Client: The target is the restart primosome assembly protein PriC from Pasteurellaceae: MTNFTQSILEKCTIFAPYLTHKVQISSVLFQLSEGQVADFLQEIEKTCQLVTEQSQPLYTAFYAKRLVEQFDLLNKVVKNLQNAKNTKMPNFKSNYRFAKNLAYLPACKKREEYHKALRALNEKISWLIEQAQQSQTAELKNYFEAQIAETEYRKQKCLIAIEELSGKEN

The starting minibinder is: SEERERLRKEAKELATMVAIKGENNPEVVERFLDVLAKYYGISPEGLEFIKEKVKDPDIYEELLRVALYGPEAVYRLLKLLLRAQ

Predicted complex (target, then binder):
């Protein structure tokens, strides 16, 4: 029982590079029909808990079967993500030097580090826009546009951090 | 405790910095992992294993994305990696 559920959970480590990727899974095996891979993995972990909590063999067998089916379905979906990821194109590289330990910097130096990061993110966005414009397939263009959206979110996080430092100084 | 609150605050700051600068600053990621190990009680052996696993570029890239959601989300990734140990 414990060895069985632990074996499934150990196999779930293959999902580690995909936790934040959004997927659609229309199946009675999952409560969700759309979400991040991490959300479906959480449902698998709940099923593991249900297997270990049963006292009756028929309920144990039911949840064990469900657990295997959930794993197999998520694994199939993630293999499609693996195939898409393996076709991605070259990465952007930044030349900025950053401080190693923020905890000991005065607020003004922390703000300077975040402004440096903001400049690097803006340069990456400009580079990504150029890549999307030069893309010869819809698939490649969609890849770079998704990267732009992710980088804009990182930029939003950076701006919030700068704002929080200004509040401390006031 | 004071030490635990200091670690929590540092972990939050480092998660932000990793999400923003970690792509080109692996030393920030390493510091972040050190702080998370102290805060969540990850053994030195577990931390060493995690540091080896994050050398995989696919895992590293996902660590950067998970950091956007804060240090607890990253800890969930670390627990997943430790299952492979």

Consultant: All structures here, and all verdicts on whether binding rises, falls or holds, are computed rather than measured.

Client: What does T16->L do to the binder?

Consultant: It is predicted to diminish binding sharply. T16, in helix 1, only grazes the target's Y114 and A161. The mutant has no reliable placement on PriC, so contacts cannot explain the loss.

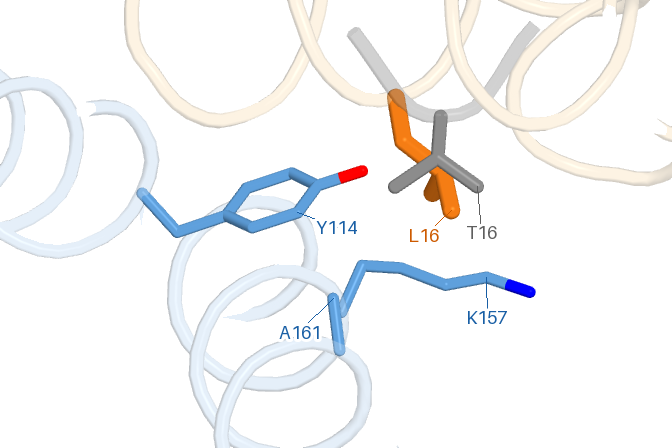
T16->L overlaid on the incumbent's pose, with the old side chain gray, the new one orange, and target residues Y114, K157 and A161 blue. These views use one predicted model apiece and draw its polar contacts as dashes; some don't hold up in repeat predictions, and the text doesn't count them.

Client: And E23->P?

Consultant: Predicted binding is greatly diminished. The binder's loop residue E23 forms a salt bridge with target K124, and the mutant cannot be positioned with confidence. Proline removes the charge and restricts the backbone; either could matter.

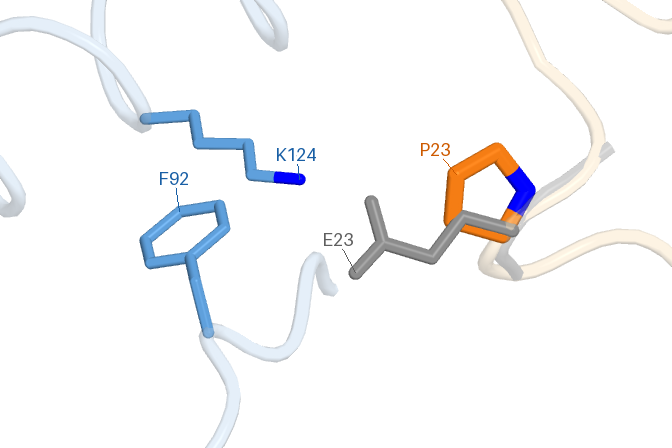
E23->P overlaid on the incumbent's pose, near target F92 and K124.

Client: What about Y69->S?

Consultant: This mutation is predicted to diminish binding. Y69, in helix 4, rests against target T20 and hydrogen-bonds to Q36. Serine, probably too short to reach, makes no lasting contact, and binder R65 also stops packing against T20.

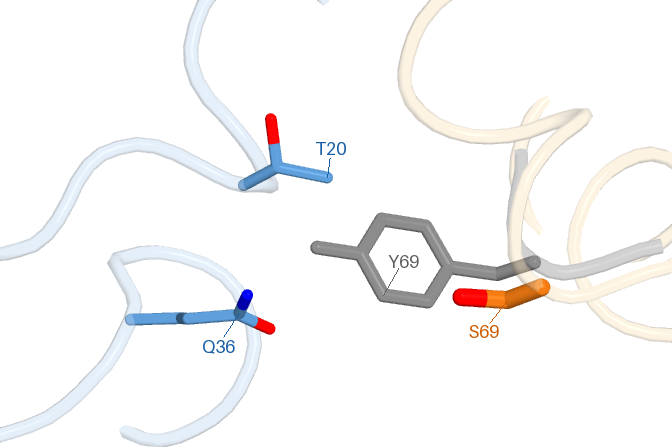
Y69->S beside target T20 and Q36.

Client: How does A19->D + E62->W fare?

Consultant: The pair is predicted to diminish binding severely. In helix 1, A19's backbone hydrogen-bonds to target R154. In helix 4, E62 lies along the target's P17–T20 loop, hydrogen-bonding to the backbone of L19 and T20 and to T20's side chain. The mutant yields no trustworthy complex, and the blame cannot be divided.

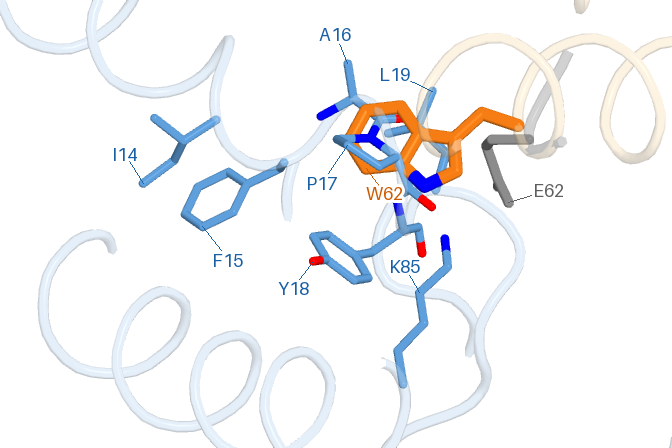
E62->W overlaid on the incumbent's pose, with target I14 through L19 and K85.

Client: And M17->D + I20->Y?

Consultant: Modelled binding diminishes steeply. Both helix 1 residues lean on target Y114, with M17 also meeting L102 and I20 meeting C158. The mutant's placement is uncertain. Adding charge and bulk may disrupt this hydrophobic patch, though neither effect is isolated.

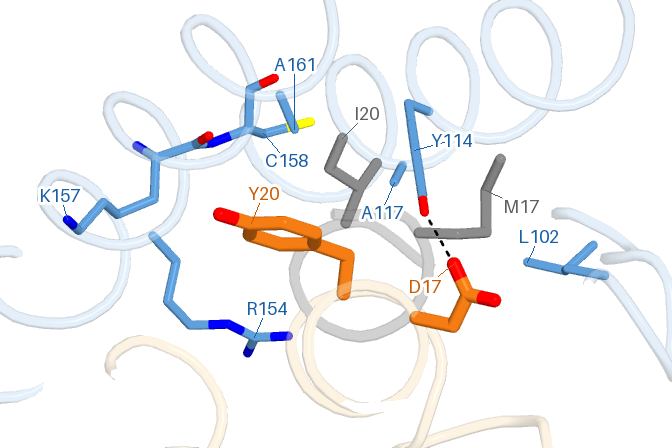
M17->D + I20->Y among target residues including L102, Y114 and C158.

Client: What happens with E62->V + L63->F?

Consultant: Together they are predicted to diminish binding greatly. No dependable pose emerges. Valine cannot make E62's side-chain hydrogen bonds to the target loop. Its helix 4 neighbour L63 has no stable target contact, but changing it could affect the binder's own packing.

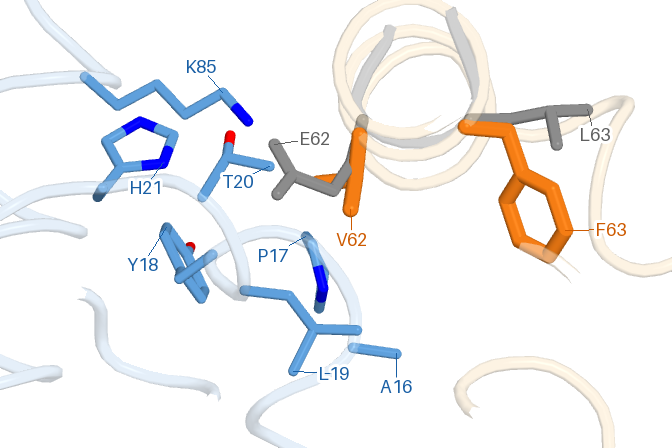
E62->V + L63->F overlaid on the incumbent's pose, with target A16 through H21 and K85.

Client: What does V66->A do?

Consultant: It is predicted to boost binding, and this mutant becomes the incumbent. Either side chain at this helix 4 position only brushes target T20. Binder R65 no longer sits near the like-charged target K85, which may help, but binder Y69 loses its hydrogen bond to target Q36. The contacts offer no clear explanation.

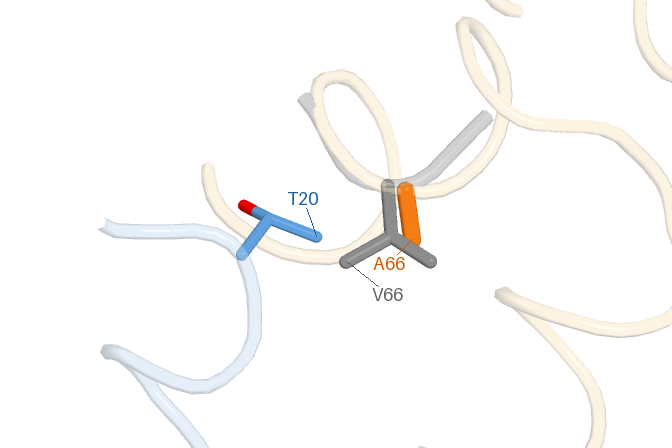
V66->A next to target T20.

Client: And E62->V alone, on that incumbent?

Consultant: Expected binding is drastically diminished. Again there is no credible pose, now with binder L63 untouched. This suggests that glutamate's hydrogen bonds to target L19 and T20 anchor the complex: a carboxylate can accept them from backbone amides and a hydroxyl, whereas valine's side chain cannot.

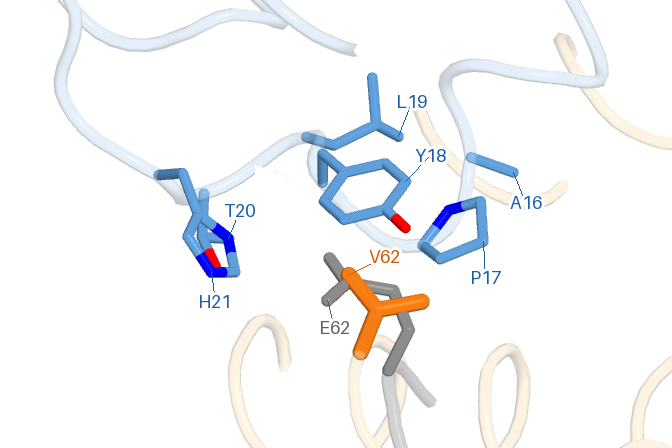
E62->V beside target A16 through H21.

Client: How about T16->D + Y69->E?

Consultant: The pair is predicted to boost binding and joins V66->A in the incumbent. Where T16 made only glancing contact, D16 forms a salt bridge with target K157. E69 trades tyrosine's packing against target T20 for a hydrogen bond to Q36. Binder R76 also gains a hydrogen bond to target Q36 and contact with A38. Better polar pairing is a plausible cause, but neither mutation can be credited alone.

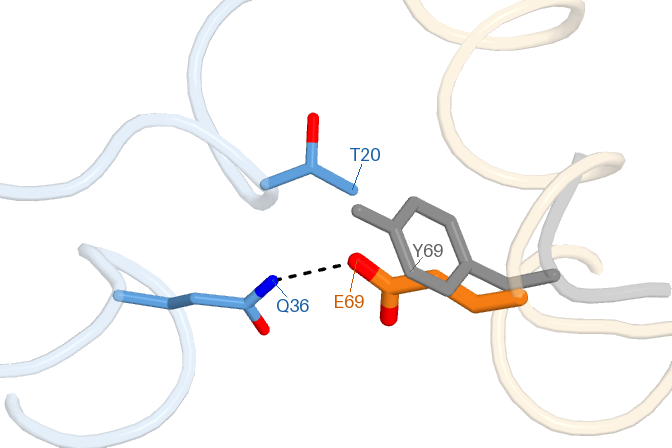
Y69->E with target T20 and Q36.

Client: What comes of M17->K?

Consultant: It is predicted to diminish binding heavily. In this incumbent, M17 lightly touches target A103 and Y114. Lysine lies against target L102 but brings its positive charge near K110, so repulsion is a likely cause. Binder R76 also loses its contacts with target Q36 and A38.

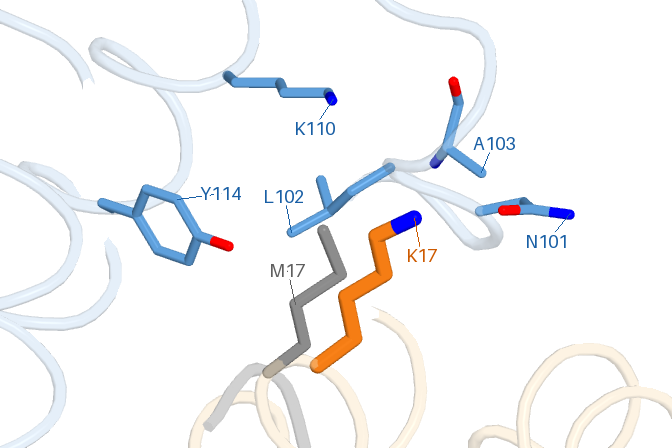
M17->K among target N101, L102, A103, K110 and Y114.

Client: And L80->P?

Consultant: Binding diminishes greatly in the prediction. L80, in helix 5, nestles among target C12, T13, A16, L19 and L41; proline keeps only L41. It probably underfills this largely hydrophobic site and distorts the helix. Binder E62, R65 and E69 each lose a contact too.

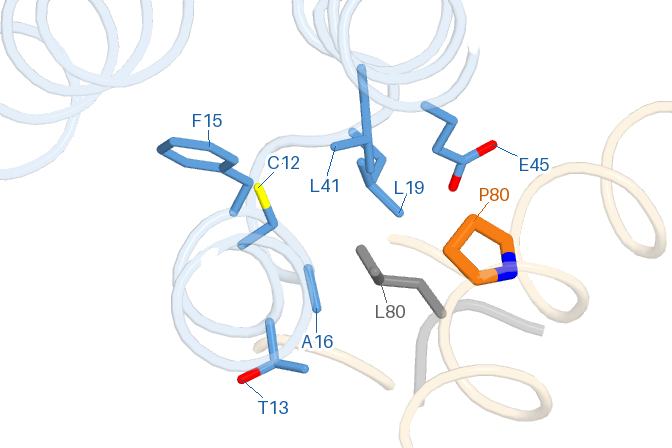
L80->P facing target residues including C12, T13, A16, L19 and L41.

Client: What about E62->Y?

Consultant: Tyrosine is predicted to diminish binding sharply. The mutant has no convincing fit to PriC. Although tyrosine can hydrogen-bond, its bulky ring presumably cannot reproduce glutamate's arrangement against target L19 and T20.

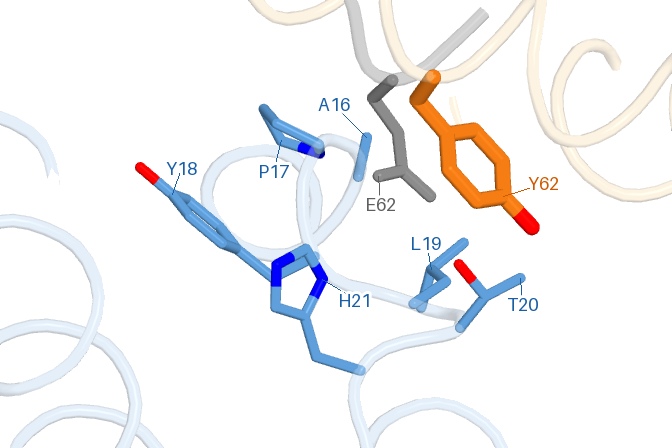
E62->Y alongside target A16 through H21.

Client: How does K21->A fare?

Consultant: Predicted binding gets a boost, so the incumbent takes on this mutation. K21, in helix 1, lies against target F98 and L102 and forms a salt bridge with E113. Alanine merely skims L102, while binder R83 gains packing against target E45. These contacts do not readily explain the gain. Perhaps confining and desolvating the lysine costs more than its salt bridge returns.

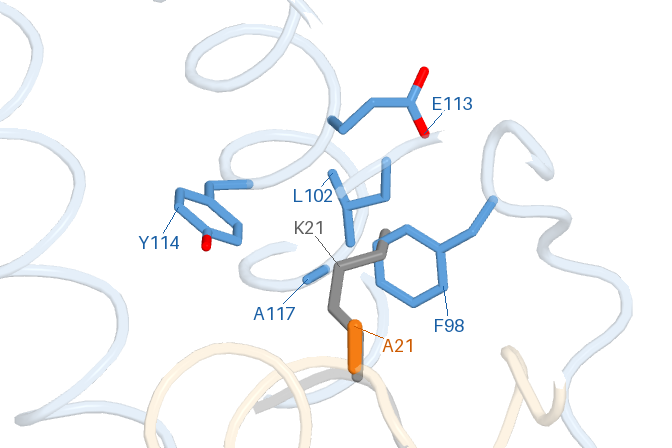
K21->A near target F98, L102, E113, Y114 and A117.

Client: And E62->A?

Consultant: It is predicted to diminish binding. Alanine keeps contact with target P17 but loses the rest of the loop, including the hydrogen bonds, and binder R76 lets go of target Q36 and A38. The loss is milder than with valine or tyrosine, possibly because alanine avoids crowding the loop.

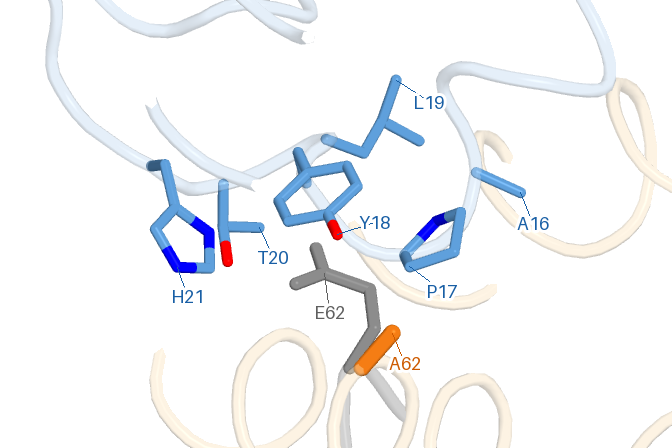
E62->A with target A16 through H21.

Client: What does L64->F + L80->Y do?

Consultant: The combination diminishes computed binding. F64, in helix 4, retains the backbone hydrogen bond to target R154 and adds packing there. Y80 keeps target L19 and L41 and hydrogen-bonds to E45, but gives up C12, T13 and A16. Binder R65 gains a hydrogen bond to target T20's backbone, while binder E62 loses its bond to L19 and binder R83 its packing against E45. A poorer fit at position 80 is plausible but not isolated.

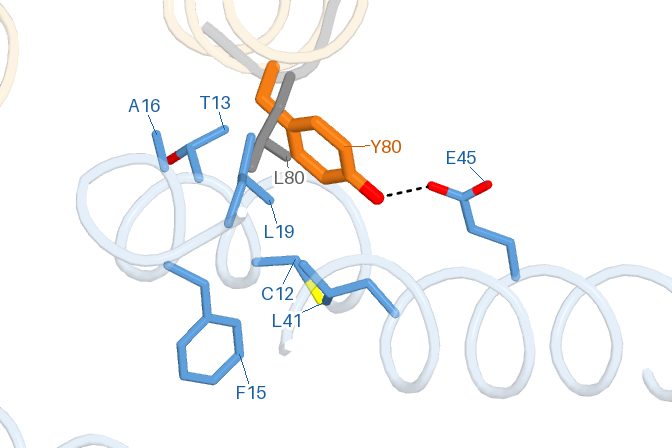
L80->Y amid target residues including C12, A16, L19, L41 and E45.

Client: And R65->K + L68->A?

Consultant: This helix 4 pair is predicted to diminish binding. R65 hydrogen-bonds to target P17 and T20 and touches H21 and E150; lysine keeps E150 and bonds to target Q147 instead. L68 covers target Y153, R154 and K157, whereas alanine misses R154. Salt bridges also rearrange, with binder E13 losing target K110 and binder E23 gaining R154. Either smaller side chain may loosen the fit.

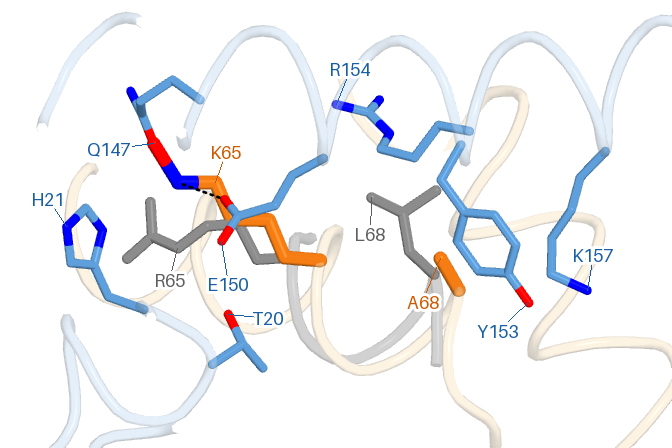
R65->K + L68->A with target T20, H21, Q147, E150, Y153, R154 and K157.

Client: Which design is best overall?

Consultant: The incumbent, carrying T16->D + K21->A + V66->A + Y69->E. Its modelled interface is confident, and these mutations together are predicted to boost binding greatly over the start. Its sequence is: SEERERLRKEAKELADMVAIAGENNPEVVERFLDVLAKYYGISPEGLEFIKEKVKDPDIYEELLRAALEGPEAVYRLLKLLLRAQ

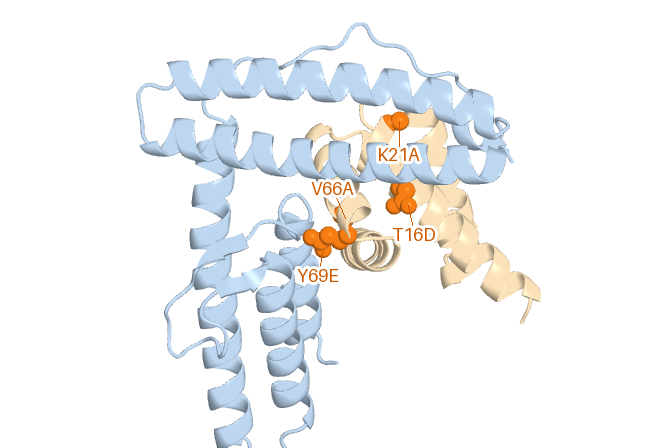
The whole final complex, with the target pale blue, the binder pale orange, and side chains that differ from the start as orange spheres.

Client: What does this target want from a binder?

Consultant: The predictions favor glutamate at binder position 62, hydrogen-bonded to the target's L19 and T20, and leucine at 80, filling the site around target A16, L19 and L41. They also favor acidic residues facing target lysines, E23 opposite K124 and probably D16 opposite K157, and a side chain at 69 long enough to reach the target. Position 17 appears to need an uncharged, hydrophobic residue. Binder I20, R65 and L68 look worth keeping, though that evidence comes from paired mutations, and alanine is preferred at 21 and 66. The predictions argue against replacing E62, placing positive charge beside target K110, putting leucine at 16, or introducing proline at 23 or 80.